Client: What surface does this minibinder cover on its target, a FeoA family protein from Candidatus Chloroploca?

Consultant: It covers a sheet edge, the adjoining sheet face and parts of the neighbouring helices. The binder's third strand pairs with the edge, while its helix lies across the face. All structures and binding effects here are computed; none of these binders has been made or tested.

Client: Here is the target sequence: MHTIPSGNDQCHQERGPGQRLAMHIADETTLPLSLVEVGAYVRIVRFSGGMRSAHRLAELGLIPGTELTIITAHGGGMVIGIGDTRLALGRGLAHKVLVTFLERKQ

And the 77-residue starting binder: PPLSLAERVGVILLQILDKLKEKYSKVKLRVRVGGREFEAIYAREGDDDEAYFKLPKDLKGDTLEIEIIEYKIKPKQ

Structure prediction before any mutation:
Amino acid sequence: MHTIPSGNDQCHQERGPGQRLAMHIADETTLPLSLVEVGAYVRIVRFSGGMRSAHRLAELGLIPGTELTIITAHGGGMVIGIGDTRLALGRGLAHKVLVTFLERKQ
Amino acid sequence: PPLSLAERVGVILLQILDKLKEKYSKVKLRVRVGGREFEAIYAREGDDDEAYFKLPKDLKGDTLEIEIIEYKIKPKQ
Repeated sequence: MHTIPSGNDQCHQERGPGQRLAMHIADETTLPLSLVEVGAYVRIVRFSGGMRSAHRLAELGLIPGTELTIITAHGGGMVIGIGDTRLALGRGLAHKVLVTFLERKQ
Repeated sequence: PPLSLAERVGVILLQILDKLKEKYSKVKLRVRVGGREFEAIYAREGDDDEAYFKLPKDLKGDTLEIEIIEYKIKPKQ
């Protein structure tokens, strides 16, 4: 995740009863898109980069909730599919997209 | 299933951009396949390379032409 493991152990940074519940709920596994294997089906959860990268990704249609597949990958970069659309992303942008696996990979 | 032409071109362009990033901090390519033209972009942001481009649908043809139309050489060595 980002810089602070506890703050990026996913989602929550507070401590206390509510914080523990939020951390429990935040056990959903996310990982950088750049590390996802070819053929996987995933959903975008959030971005880990700055505003400039988020704007570039949004211009490409990559927003939280978007479902996509990994079509092929080379050198940390990849071609992904969103429906009929194909996007090529270099490692840097792909690394900033945090995703979770969907249960139906085709 | 086998990769489409667009997907194969996408991979080739990523490989080309990976090589170009050794010398350039920014590169914009004009790419032409058959009658379709699009741009592929790489720019360095901090320590990470950021390459991206949308692949045209329904690419057809057997030639791939690539031209660097904008670049910036890495500032230090």

Each mutant is built on the incumbent, the best design so far. What does G10L do?

Consultant: Gly10, in the binder's helix, only grazes the target's Val79. With leucine, the modelled interaction gets stronger, and this mutant becomes the incumbent. Leu10 rests against target Val79, Arg86, Leu87 and Ala88, probably filling space over the sheet that glycine leaves empty.

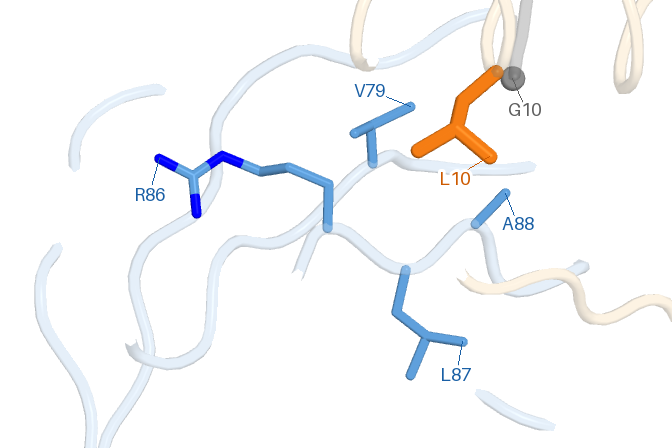
G10L, with the old residue gray, the new one orange, and target Val79, Arg86, Leu87 and Ala88 blue. Only one of the repeated predictions is pictured each time, with dashes for its possible hydrogen bonds; the text goes by what most predictions agree on, which may be fewer bonds.

Client: What about L14M/K54R?

Consultant: Helix residue Leu14 touches target Gly77, Met78 and Ala88; strand residue Lys54 touches target Leu87. The modelled interaction gets much weaker. Met14 trades Met78 for target His74, while Arg54 moves to target Thr85 and Leu60, hydrogen-bonding to the latter's backbone. Either mutation could be responsible.

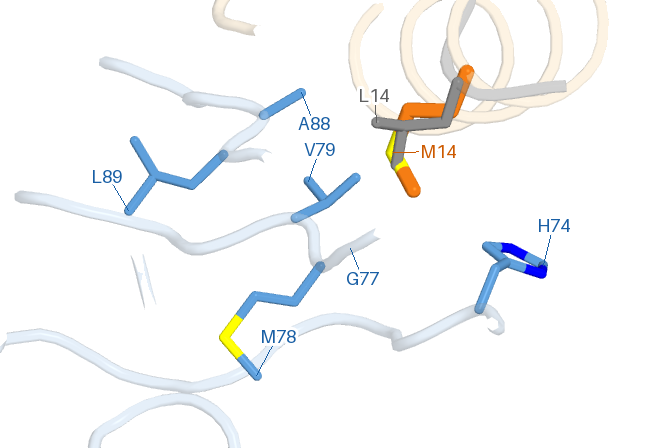
L14M beside target His74, Gly77, Met78 and Ala88.

Client: And Y52H?

Consultant: Tyr52, on the pairing strand, lies against Arg56, Leu60 and Leu93 of the target's helices. Histidine weakens the modelled interaction. It keeps only Leu60, suggesting that the smaller, more polar ring cannot span this patch.

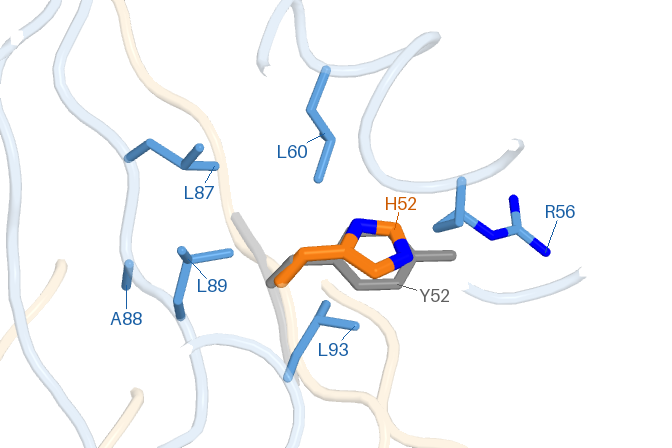
Y52H with target Arg56, Leu60 and Leu93.

Client: How does K57D fare?

Consultant: Lys57, in a binder loop, makes a backbone hydrogen bond with target Asp84 and lies against the likewise positive target Arg86. The modelled interaction comes out weaker. Asp57 keeps those contacts and adds a salt bridge to Arg86, so the contacts don't explain the loss.

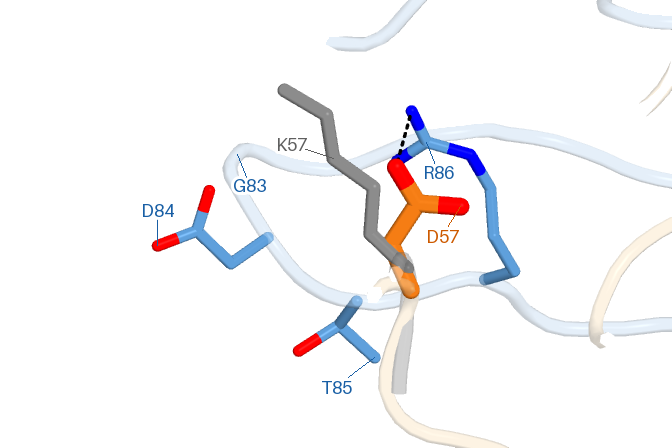
K57D near target Asp84 and Arg86.

Client: What happens with L55W?

Consultant: In the incumbent, strand residue Leu55 pairs with target Arg86 through its backbone. Tryptophan makes the modelled interaction far weaker. That hydrogen bond survives, but the large ring finds no steady packing on the target and may be hard to accommodate.

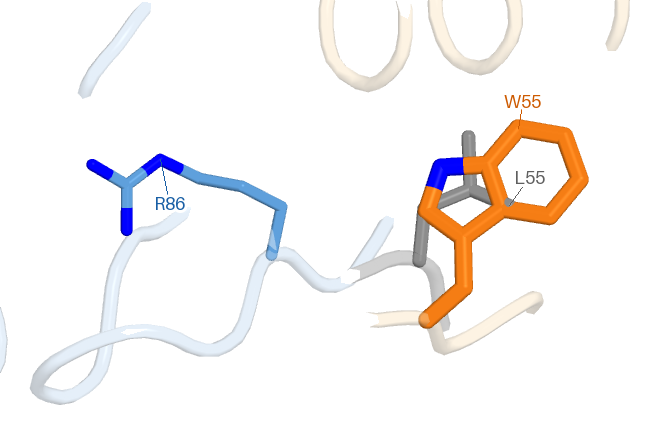
L55W alongside target Arg86.

Client: And D49E/K57A?

Consultant: Asp49, on the pairing strand, brushes target Gly92 and Leu93, while Lys57 sits against target Asp84 and Arg86. The modelled interaction strengthens, and both mutations carry forward. Glu49 remains peripheral, Ala57 keeps the loop's contacts, and binder Ala6 now meets Arg86. Less charge repulsion might help, but K57D also removes that repulsion and loses ground, and neither mutation is seen alone.

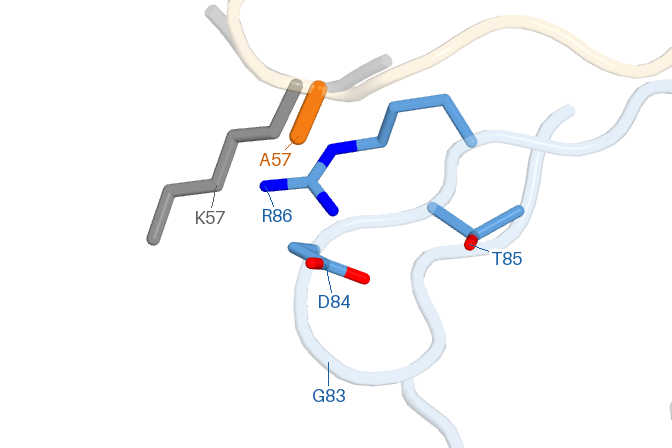
K57A near target Asp84 and Arg86.

Client: What does K54E change?

Consultant: Lys54 lies along target Thr85 and Leu87. Reversing its charge leaves the modelled interaction weaker. Glu54 retains only Thr85, perhaps because its shorter hydrocarbon stretch covers less of the strand; target Glu59 may also disfavor an acid nearby.

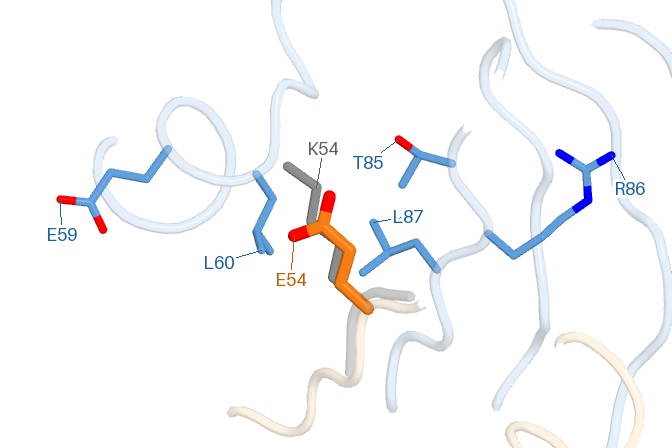
K54E with target Glu59, Thr85 and Leu87.

Client: How about E50W?

Consultant: Strand residue Glu50 forms a salt bridge with target Arg56 and touches target Leu93. The modelled interaction gets weaker. Trp50 touches both but cannot pair charges, and binder Tyr52 loses its hold on the same residues, so the ring probably competes with its neighbour.

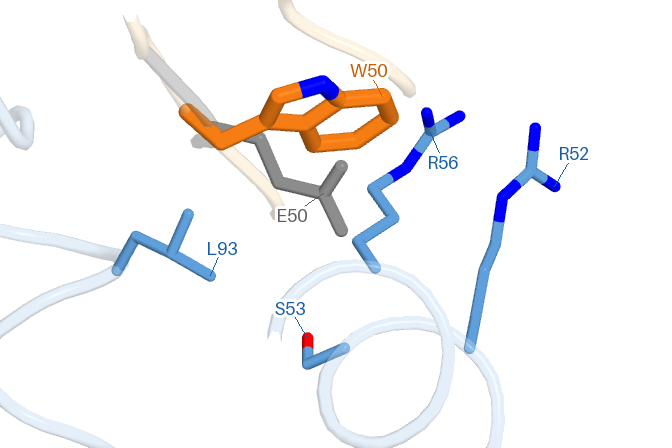
E50W beside target Arg56 and Leu93.

Client: And F53A?

Consultant: Phe53, mid-strand, leans on target Ala88 and shares backbone hydrogen bonding with it. The modelled interaction gets much stronger, giving a new incumbent. Ala53 keeps just the backbone pairing; binder Glu50 gains packing against target Arg56, and binder Asp18 loses a hydrogen bond to target His74. A small side chain may let the binder settle better, though the contacts alone don't explain so large a gain.

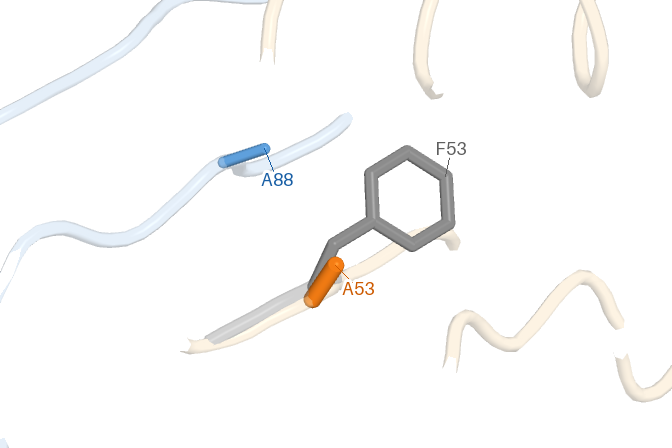
F53A opposite target Ala88.

Client: What comes of E49S/L55W?

Consultant: Glu49 skims target Gly92 and Leu93, and Leu55 pairs with target Arg86. The result is a far weaker modelled interaction. Both positions keep those contacts, but binder Ala6 leaves Arg86. Tryptophan is the likelier cause, since it does similar damage alone.

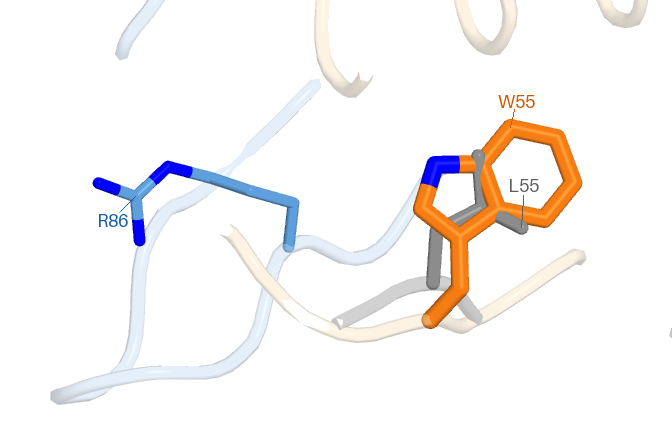
L55W, from the E49S/L55W mutant, with target Arg86.

Client: And V11R/Y52L?

Consultant: Helix residue Val11 hardly reaches target Thr72 and Val79. Tyr52 covers its helical patch and hydrogen-bonds to target Arg56. The modelled interaction weakens sharply. Arg11 only grazes Val79, while Leu52 keeps the packing partners without the hydrogen bond. That loss may matter, but the arginine could contribute too.

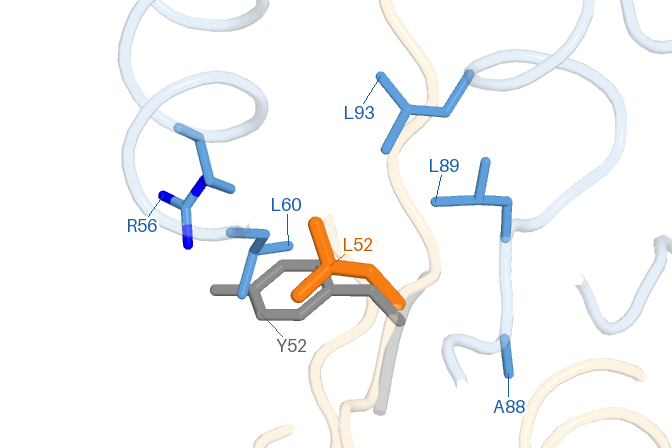
Y52L with target Arg56, Leu60 and Leu93.

Client: What does L10K do?

Consultant: Leu10 nestles among target Val79, Arg86, Leu87 and Ala88. With lysine the modelled interaction is much weaker, and no reliable bound arrangement emerges. Burying a positive charge on a largely nonpolar patch beside an arginine is probably costly.

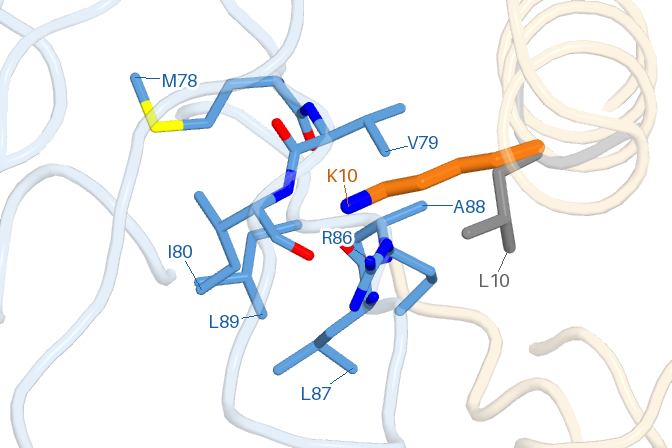
L10K laid onto the incumbent's pose, with target Val79, Arg86, Leu87 and Ala88.

Client: How does E7D/Y52D fare?

Consultant: Helix residue Glu7 touches target Ile71 and Val79 and forms a salt bridge with target Arg86; Tyr52 holds target Arg56, Leu60 and Leu93. Together the mutations greatly weaken the modelled interaction. Asp7 keeps its bridge but packs only against Ile71. Asp52 bridges to Arg56, while binder Glu50 loses its own bridge there. Charge pairing seemingly cannot replace the larger side chains' coverage, though their effects are inseparable here.

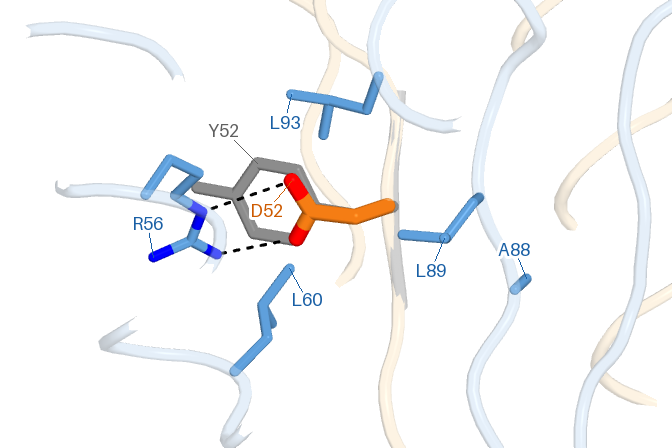
Y52D with target Arg56, Leu60 and Leu93.

Client: What about L10G?

Consultant: This returns Leu10, with its contacts to target Val79 and Arg86 through Ala88, to the starting residue. The modelled interaction gets weaker. Gly10 merely brushes Val79 and Ala88, and binder Ala57 loses its backbone bond to target Asp84, supporting the idea that leucine fills a gap and helps seat the loop.

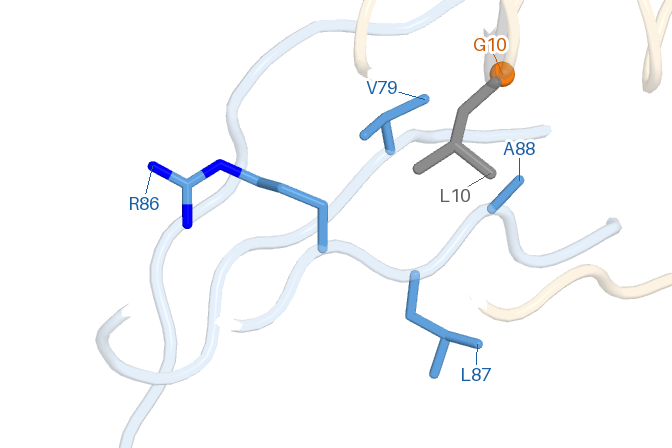
L10G over target Val79, Arg86, Leu87 and Ala88.

Client: And A53Q?

Consultant: Ala53 meets target Ala88 backbone to backbone. Glutamine leaves the modelled interaction far weaker. The pairing persists with nothing added, and binder Glu7 loses target Val79. Since both phenylalanine and glutamine trail alanine, size is the likely problem.

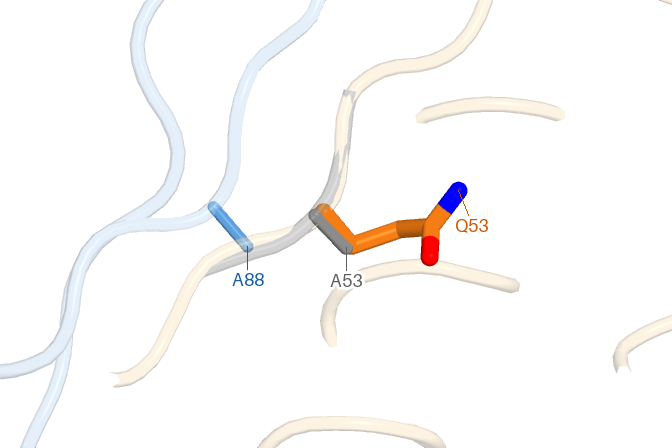
A53Q opposite target Ala88.

Client: What happens with L3T/L14Q?

Consultant: Loop residue Leu3 touches target Thr72, and Leu14 now rests on target His74, Met78 and Ala88. The modelled interaction becomes much weaker. The binder shifts, Thr3 has no lasting contact, and Gln14 keeps only His74, hydrogen-bonding to its backbone. Lost nonpolar packing at either position or both probably unseats the helix.

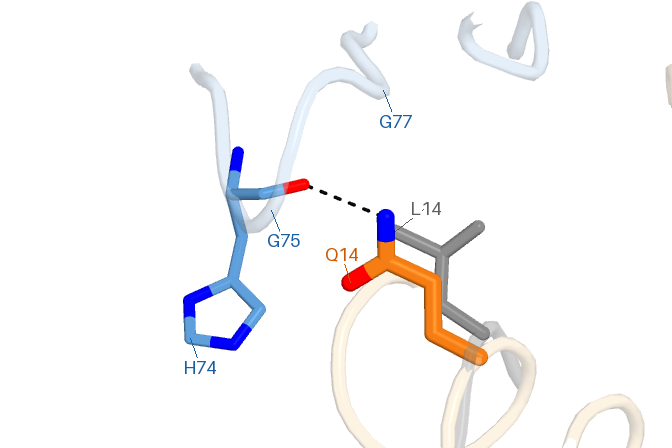
L14Q near target His74, Gly75 and Gly77, with the old binder laid onto the new pose.

Client: And E49L/E50Q?

Consultant: Glu49 lightly touches target Gly92 and Leu93; Glu50 contacts Leu93 and pairs its charge with target Arg56. Here the modelled interaction weakens greatly. Leu49 gains a backbone hydrogen bond to Leu93, but Gln50 is left with only a hydrogen bond to Arg56. The missing salt bridge is a plausible cause, although it isn't isolated.

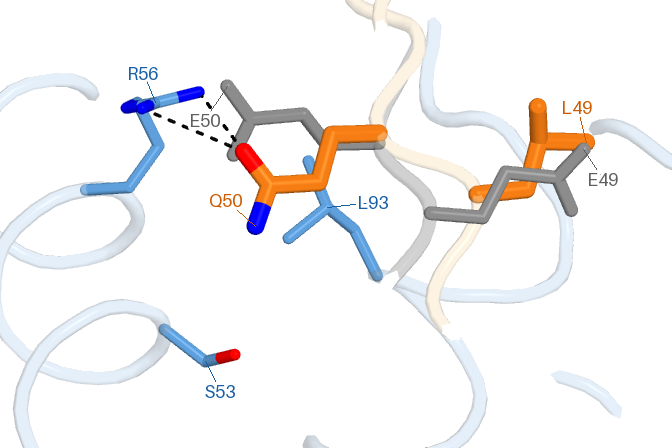
E49L/E50Q with target Ser53, Arg56 and Leu93.

Client: How about L55Y?

Consultant: Leu55 still contacts target Arg86 through its backbone. A weaker modelled interaction follows. Tyr55 adds packing against Arg86, but binder Ala57 loses its hold on target Asp84. Taken with tryptophan, this suggests that bulky rings fit poorly here.

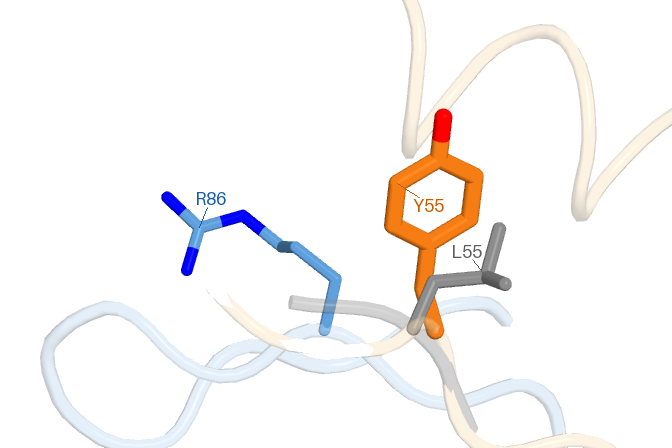
L55Y alongside target Arg86.

Client: What does A6L/E50F do?

Consultant: Helix residue Ala6 touches target Arg86, and Glu50 engages target Arg56 and Leu93. The modelled interaction gets far weaker. Leu6 keeps Arg86; Phe50 lies against target Ser53, Arg56 and Leu93 without a salt bridge. Binder Glu45 picks up bridges to target Arg52 and Arg56, but binder Leu55 loses its backbone bond to Arg86. Added bulk at either site may disturb the strand pairing.

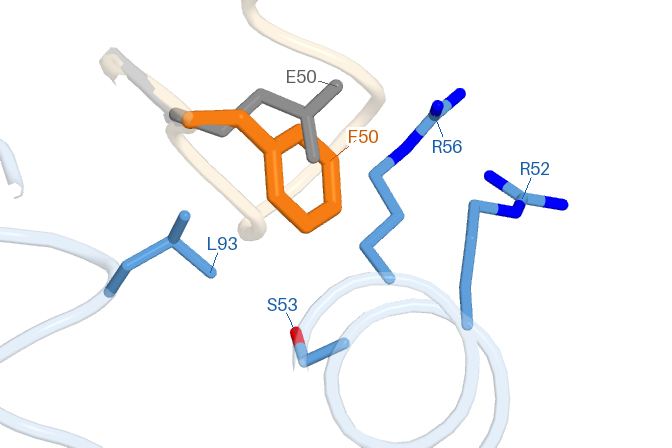
E50F with target Arg52, Ser53, Arg56 and Leu93.

Client: Which design comes out best overall?

Consultant: The one carrying G10L/D49E/F53A/K57A. Its modelled interaction is much stronger than the starting binder's, and its interface is confidently predicted. Its sequence is: PPLSLAERVLVILLQILDKLKEKYSKVKLRVRVGGREFEAIYAREGDDEEAYAKLPADLKGDTLEIEIIEYKIKPKQ

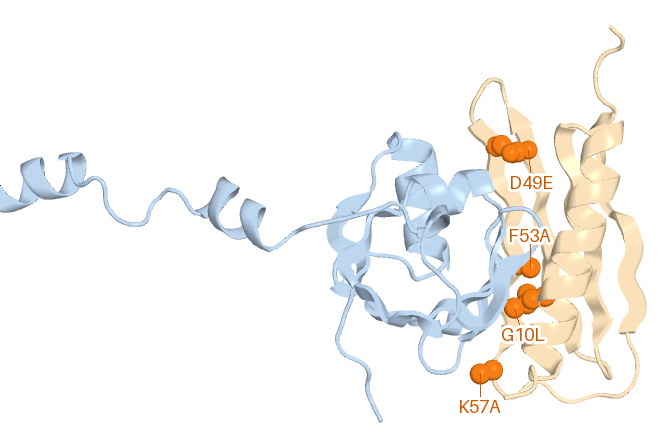
The final complex, with the target pale blue, the binder pale orange and the G10L/D49E/F53A/K57A side chains as orange spheres.

Client: So what does this target want from a binder?

Consultant: The predictions favor backbone pairing along the sheet edge, with binder Ala51, Ala53, Leu55 and Ala57 meeting target Gly90, Ala88, Arg86 and Asp84. Position 53 does best small. Over the sheet face, they favor a nonpolar leucine at binder position 10. Leu14's packing and Glu7's salt bridge to target Arg86 also appear useful, though that evidence comes from double mutants.

Toward the target's helices, they favor binder Tyr52 spanning Arg56, Leu60 and Leu93, with binder Glu50 balancing Arg56's charge. At binder position 54, lysine does better than glutamate.

They argue against glycine or lysine at binder position 10, larger side chains at 53, aromatic rings at 50 or 55, and aspartate at 57. An added salt bridge or contact does not by itself improve predicted binding; what the neighbouring residues keep or lose needs checking too.